The binder, an antibody Fv, covers a largely nonpolar surface formed by a helix, neighboring strands and loops of a nuclear transport factor 2 family protein from an unclassified Novosphingobium. All structures and binding outcomes here come from prediction rather than measurement.

Target sequence: MIGAKRDSVCGRRYSGGNTKGERLMPVTTEDYVAIADHLARYCWHVDEGNEEGWIALWAEDAVFAGVTPEPVQGREALRQIVRMGQASGPGKTRHVAANLMCDYQGGRDRVHASYYNYVTNWADGAKMTVMAMSKAQLVRSGEGWLIQRQDSAMLVA

Starting antibody, numbered sequentially along each chain: VH: QVQLVQSGAEVVKPGASVKVSCKASGYKFLVYPIHWVRQAPGQGLEWIGSIFFGFLPTNYAQKFQGRATLTVDTSISTAYMELSRLRSDDTAVYYCTRADIFSKRSMDVWGKGTTVTVSS VL: DIVMTQTPLSLSVTPGQPASISCKSSQSLLDSDGDDYLSWYLQKPGQSPQSLIYKASNRASGVPDRFSGSGSGTDFTLKISRVEAEDVGVYYCGQLDGLRITFGSGTKVEIK

This is the structural model for those sequences.
Amino acid sequence: MIGAKRDSVCGRRYSGGNTKGERLMPVTTEDYVAIADHLARYCWHVDEGNEEGWIALWAEDAVFAGVTPEPVQGREALRQIVRMGQASGPGKTRHVAANLMCDYQGGRDRVHASYYNYVTNWADGAKMTVMAMSKAQLVRSGEGWLIQRQDSAMLVA
Amino acid sequence: QVQLVQSGAEVVKPGASVKVSCKASGYKFLVYPIHWVRQAPGQGLEWIGSIFFGFLPTNYAQKFQGRATLTVDTSISTAYMELSRLRSDDTAVYYCTRADIFSKRSMDVWGKGTTVTVSS
Amino acid sequence: DIVMTQTPLSLSVTPGQPASISCKSSQSLLDSDGDDYLSWYLQKPGQSPQSLIYKASNRASGVPDRFSGSGSGTDFTLKISRVEAEDVGVYYCGQLDGLRITFGSGTKVEIK
């Protein structure tokens, strides 16, 4: 039975330890909002086919993994994620990043984010959805953030 | 080992439907599109359609739009192609194959084919 | 959809001699990343198709180096430097446009 751990991942600053009992440091409200906005832009850019906007959200040497045959490495290679989405139905896919949880990782310039990606497609009146569980590492870049790595797993029956 | 195992031969009557299965093993099923291709006796390869993730809209060649239905069952890593209102010119071998659009290797693994014979 | 025109429709080749097959697309297959999304397949008698060449010129794993692909844009060529008995079958070019595929009509290669 995987992931049946109670309480270790659900807490606030002091009640939310990881599975190893380490204290989690939830991000400030300001950083949470900035990261939430960053992930919203992620969803809009991939859904609108905006390759330039999409790759700008990622670190130069970033990695996207878990839902591709091999990890996609490098900012320029990440364009293929947008192109795949457009090949599946231009303008008909909608991504929603939801249930965002952010914690600092060894200082205030690195964040571990956990979130769901809820994906729908409406090209033919389709009612199909995909839910992926995503974990991302973000790094501070000036007054904003860049995604250094995202690992996703699709929820399957 | 990566493989696609297809269901056995079918003999069906005109006007009926057929559903061919394609079971995947040895790789992450959901991260590769599955394509369906047929080959009538003595003829070339003809693309029918593709399905990716099982939850995204399928793509069909215009000739098959409205007659072909592609689905997946992710719990058993199996893709299906259903063709309705069969005619004698639908007699063919039906192949499933996977593609890798990220590495831009086209169809690198093929099933062995399923012979569908439409006969009165 | 993109139309793929393949010539010749058949080849009869003396063993050890070269063979060349042409594939022309109705639209450029060159992507903005500099790669052409054109593949070649071989279907040996009684078998499923198998991948030979991808991205116009890259040999698939296990494909002998006597097979080479060339070309860009709309014009592509598959060459077999020395045809062997095991090379008999039907050769197809194919393109992938997003999640859609179009094949050429095929070229049957025989030994004479």

Initially, heavy Val31, Tyr32 and Asp100 meet target Pro69, heavy Phe52, Ile101 and Phe102 gather around target Met84, and light Asp31 forms a salt bridge with target Arg83. Each candidate is built on the parent sequence, the best design so far, and compared with it.

For binding to the target, heavy P57M + D100N is predicted to be highly beneficial. In CDR-H2, Pro57 lies against target Asn121 and Ala123, whereas the longer Met57 meets Met84 and Gly85. In CDR-H3, Asn100 retains target Pro69 and hydrogen-bonds to Glu70, which aspartate would tend to repel. The pose shifts, bringing heavy Phe55 onto target Met84 and heavy Leu56 onto target Val119 and Thr120. Both mutations enter the parent sequence, with their separate contributions unresolved.

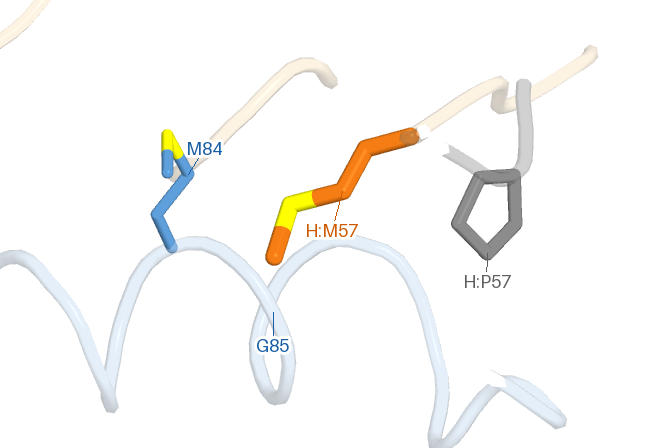
Heavy P57M near target Met84 and Gly85, with the old binder laid onto the new pose, the old side chain gray, the new orange and target residues blue. These views use one predicted model apiece and draw its polar contacts as dashes; a bond that most other predictions lack is treated as absent in the text.

According to the structural model, heavy F55Y leaves binding essentially unaffected. Phe55 rests on target Phe64, Val67, Thr68 and Met84; the more polar Tyr55 instead meets Thr93 and His95 and makes a backbone hydrogen bond to Asn121. These contacts may offset those that heavy Leu56 loses with target Val119, Thr120 and Asn121. Phe55 stays.

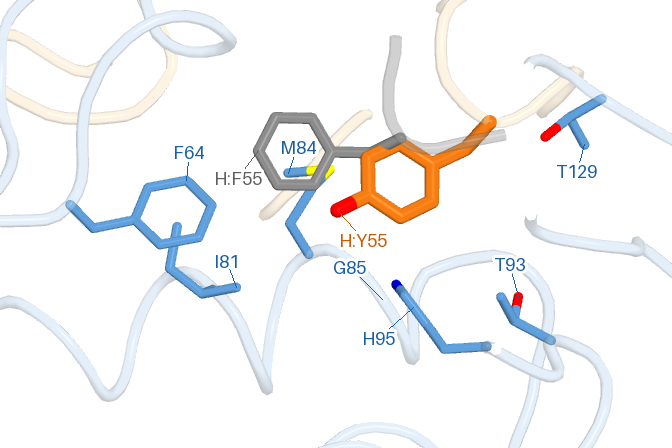
Heavy F55Y with target Phe64, Met84, Thr93 and His95.

Against the parent sequence, heavy F55R is computed to be worse. Arginine abandons the ring's packing and only grazes target Met84 and Asn121, suggesting that a flexible, charged side chain suits this nonpolar patch poorly.

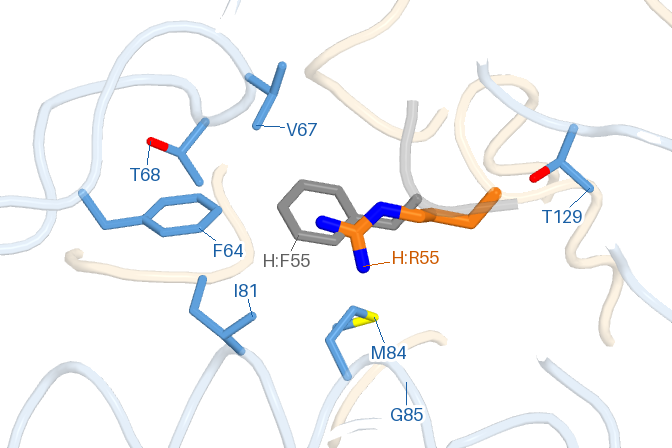
Heavy F55R with target Phe64, Val67, Thr68 and Met84.

Heavy V31L, in CDR-H1, is predicted to be neutral. Both residues contact target Val67, Thr68 and Pro69, so the extra carbon apparently adds little. Val31 is retained.

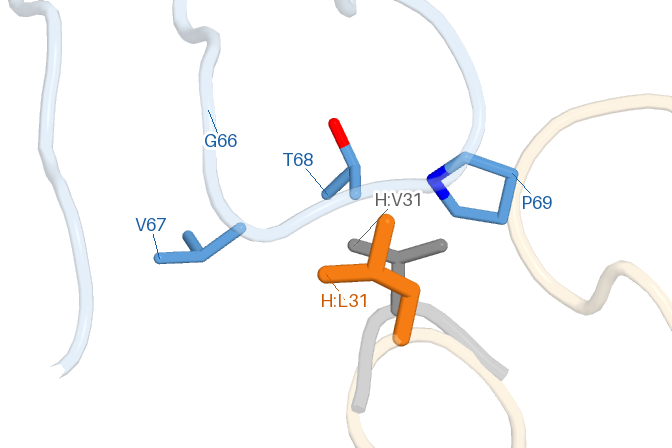
Heavy V31L beside target Gly66 through Pro69.

In the model, heavy V31L + F55Y decreases binding. Leu31 keeps target Val67 and Pro69 but loses Thr68, and Tyr55 trades phenylalanine's packing for a marginal contact with Asn121. Heavy Leu56 also loses target Val119, Thr120 and Val130. Mutations tolerated singly thus appear to interfere when combined.

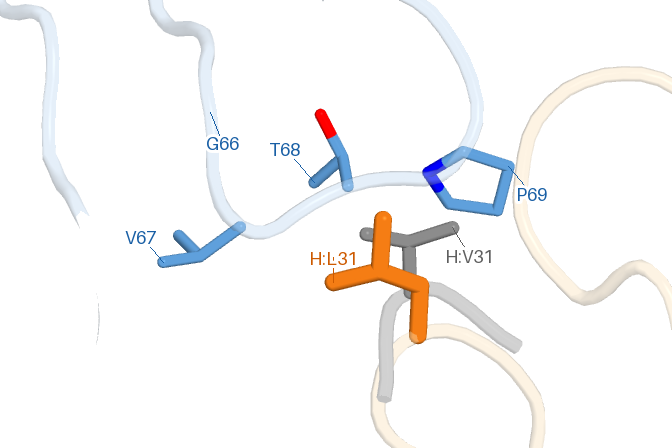
Heavy V31L beside target Val67, Thr68 and Pro69.

Heavy G54F + I101L compares unfavorably with the parent sequence in predicted binding. Gly54 scarcely reaches target Met154, while Phe54 contacts both Met154 and Val67. However, heavy Phe55 loses target Val67, so the added ring may compete with its neighbor. Leu101 keeps target Met84 but lacks isoleucine's backbone hydrogen bond to Gln80. Either mutation could be responsible.

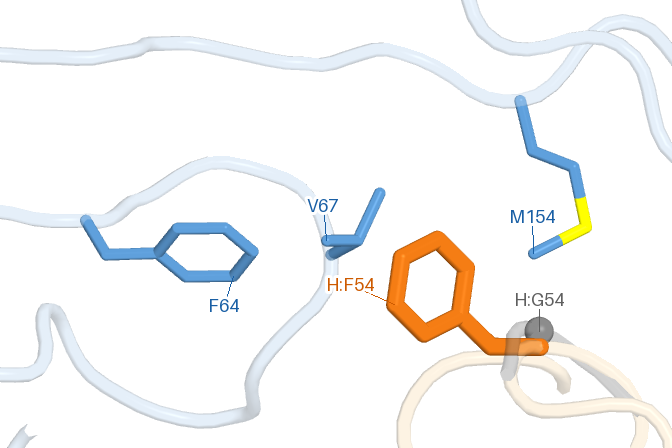
Heavy G54F with target Phe64, Val67 and Met154.

For binding, heavy Y32H + L56V is predicted to be strongly detrimental. In the parent sequence, Tyr32 covers target Pro69, while Leu56 lies across target Val119 through Asn121 and Met128 through Val130, hydrogen-bonding to Asn121 through its backbone. The smaller replacements may fill these sites poorly, but the candidate cannot be placed reliably, so its contacts offer no explanation.

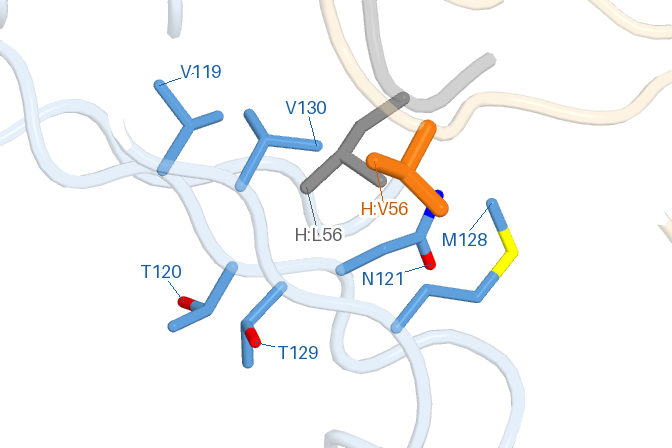
Heavy L56V laid onto the earlier pose, near target Val119 through Asn121 and Met128 through Val130.

According to the model, heavy F53Y leaves binding about the same. Phe53 contacts target Val130 and Met154; Tyr53 keeps Val130, exchanges Met154 for Met128 and hydrogen-bonds to the Thr129 backbone. Light Asp97 gains a salt bridge with target Arg83, while heavy Asn59 and Ile101 lose contacts. Gains and losses seem to cancel, and the parent sequence stands.

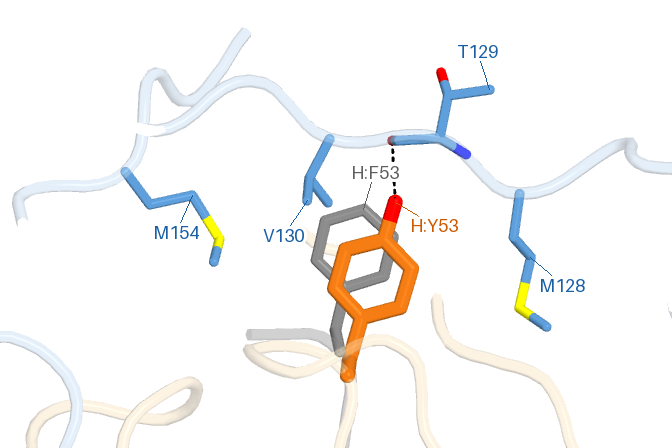
Heavy F53Y with target Met128, Thr129, Val130 and Met154.

Relative to the parent sequence, heavy F53R is computed to be better. Arginine, a long hydrogen-bond donor, exchanges packing on target Val130 and Met154 for a bond to the Thr129 backbone. Heavy Met57 gains target Ser88, while heavy Ile101 loses its bond to target Gln80. Since tyrosine also bonds to target Thr129, that contact alone does not explain the gain. Arg53 is carried forward.

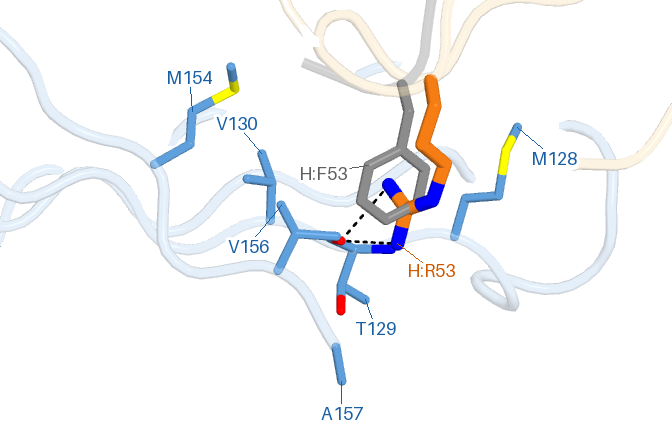
Heavy F53R with target Thr129, Val130, Met154 and Val156.

Heavy F52Y + I101P is predicted to be beneficial. Both positions keep their packing on target Met84, and Tyr52 adds a hydrogen bond to the Val67 backbone, plausibly through its hydroxyl. Proline may stiffen CDR-H3. Heavy Asn100 regains contact with target Pro69, and light Asp31 no longer sits near the like-charged target Glu76. The mutations are adopted together, and neither can be credited alone.

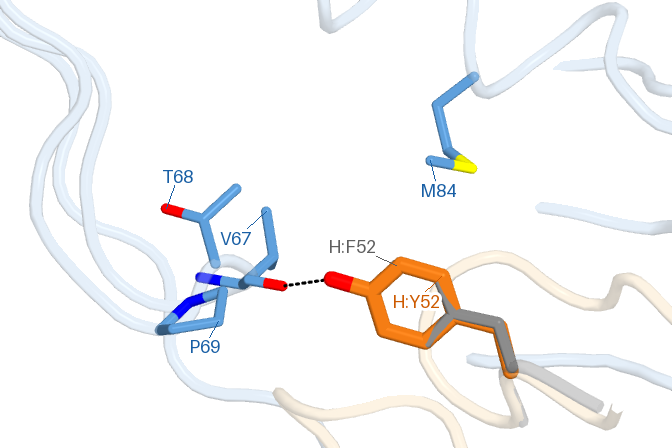
Heavy F52Y with target Val67, Thr68, Pro69 and Met84.

In the model, heavy F55I + L56Y sharply decreases binding. Phe55 now spans target Val67, Thr68, Ile81 and Met84, whereas Ile55 makes no consistent contact. Tyr56 retains target Asn121 and Thr129 and reaches Lys127, but loses leucine's hold on Val119, Thr120, Met128 and Val130, perhaps because the ring fits poorly. Heavy Arg53 also loses its bond to target Thr129.

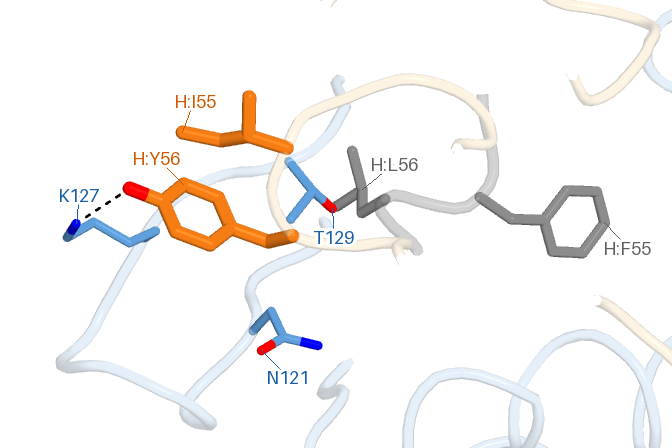
Heavy L56Y and F55I near target Asn121, Lys127 and Thr129, with the old binder laid onto the new pose.

Against the parent sequence, heavy Y52D + L56S is computed to be far worse. Asp52 loses tyrosine's bond to target Val67 and hardly reaches Met84. Ser56 preserves the backbone bond to target Asn121 but none of leucine's packing. Both short, polar residues probably leave nonpolar surface uncovered.

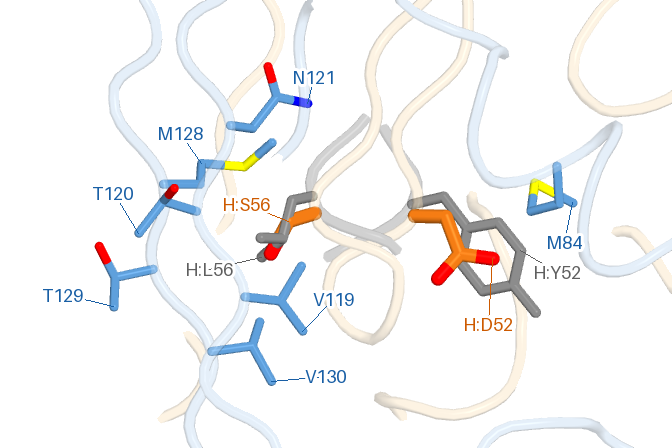
Heavy L56S and Y52D with target Met84, Val119, Asn121 and Val130.

For binding, heavy F55I alone is predicted to be detrimental. Isoleucine keeps target Val67 and Met84 but loses Thr68 and Ile81, suggesting that this site needs the reach of a ring as well as hydrophobicity. The penalty is smaller than with L56Y included, which implicates that mutation too.

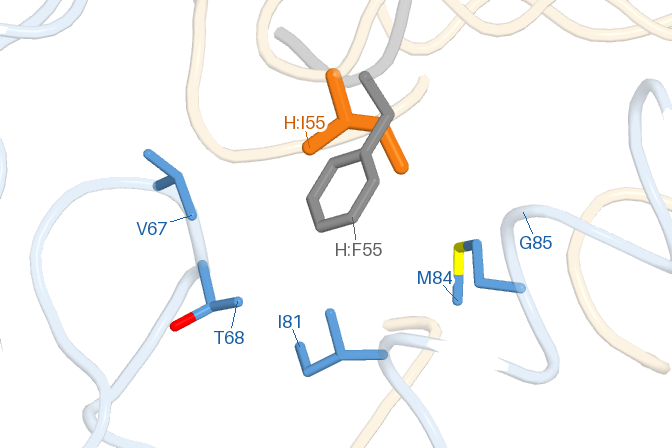
Heavy F55I with target Val67, Thr68, Ile81 and Met84.

According to the model, heavy N59L + P101Y leaves binding largely unchanged. Leu59 replaces asparagine's hydrogen bond to the target Ala87 backbone with packing on Ala87 and Ser88, and Tyr101 contacts target Met84 as proline does. The added packing may balance the lost bonds, which include those from heavy Tyr52 and Thr58. Neither mutation is kept.

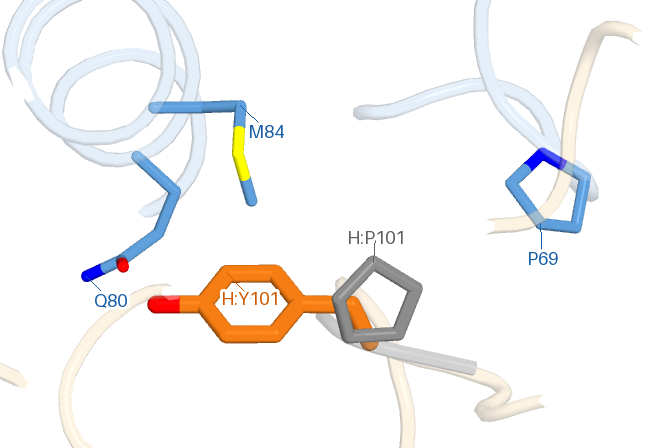
Heavy P101Y with target Pro69, Gln80 and Met84.

Compared with the parent sequence, heavy L56D + F102V is computed to be much worse. Asp56 hydrogen-bonds to target Thr129 and touches Val130, but loses leucine's other contacts and brings charge to a largely nonpolar site. Phe102 bridges target Thr68, Pro69, Gln80, Ile81 and Met84, whereas the smaller Val102 reaches only Val72 and Gln80. Both losses probably contribute.

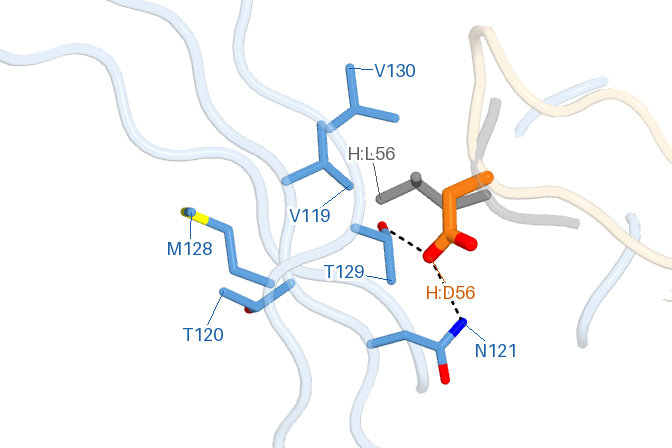
Heavy L56D with target Val119 through Asn121 and Met128 through Val130.

The best design carries heavy F52Y + F53R + P57M + D100N + I101P. Its interface is confidently modelled, and it is predicted to bind far better than the starting antibody.

Final sequence: VH: QVQLVQSGAEVVKPGASVKVSCKASGYKFLVYPIHWVRQAPGQGLEWIGSIYRGFLMTNYAQKFQGRATLTVDTSISTAYMELSRLRSDDTAVYYCTRANPFSKRSMDVWGKGTTVTVSS VL: DIVMTQTPLSLSVTPGQPASISCKSSQSLLDSDGDDYLSWYLQKPGQSPQSLIYKASNRASGVPDRFSGSGSGTDFTLKISRVEAEDVGVYYCGQLDGLRITFGSGTKVEIK

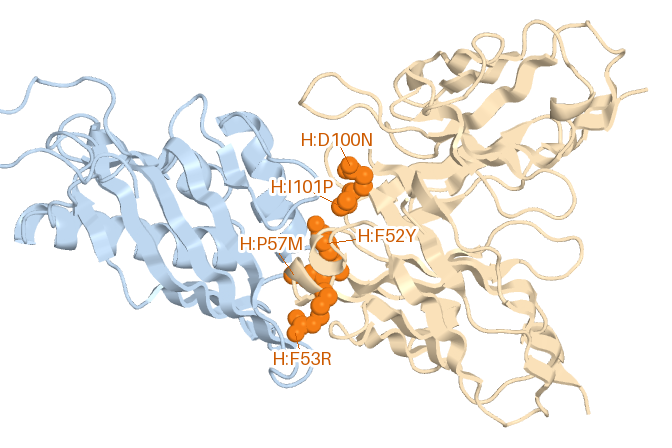
The final complex, with the target pale blue, the binder pale orange and side chains that differ from the start as orange spheres.

The predictions favor a hydrophobic core, with phenylalanine at heavy 55 and 102 between the target's Val67 to Pro69 loop and its Ile81 and Met84, and leucine at heavy 56 across the strands bearing target Val119 and Val130. Every candidate replacing Leu56 fares far worse, although each carries a second mutation. Heavy Met57 adds packing against target Gly85 and Ser88, and heavy 31 accepts valine or leucine.

Around this core, the predictions favor hydrogen-bond donors: heavy Tyr52 and Arg53 toward the target backbone at Val67 and Thr129, and heavy Asn100 toward target Glu70. They disfavor charged or smaller residues in the core, and caution against added bulk at heavy 54 or 56 and against assuming that individually neutral mutations remain neutral together.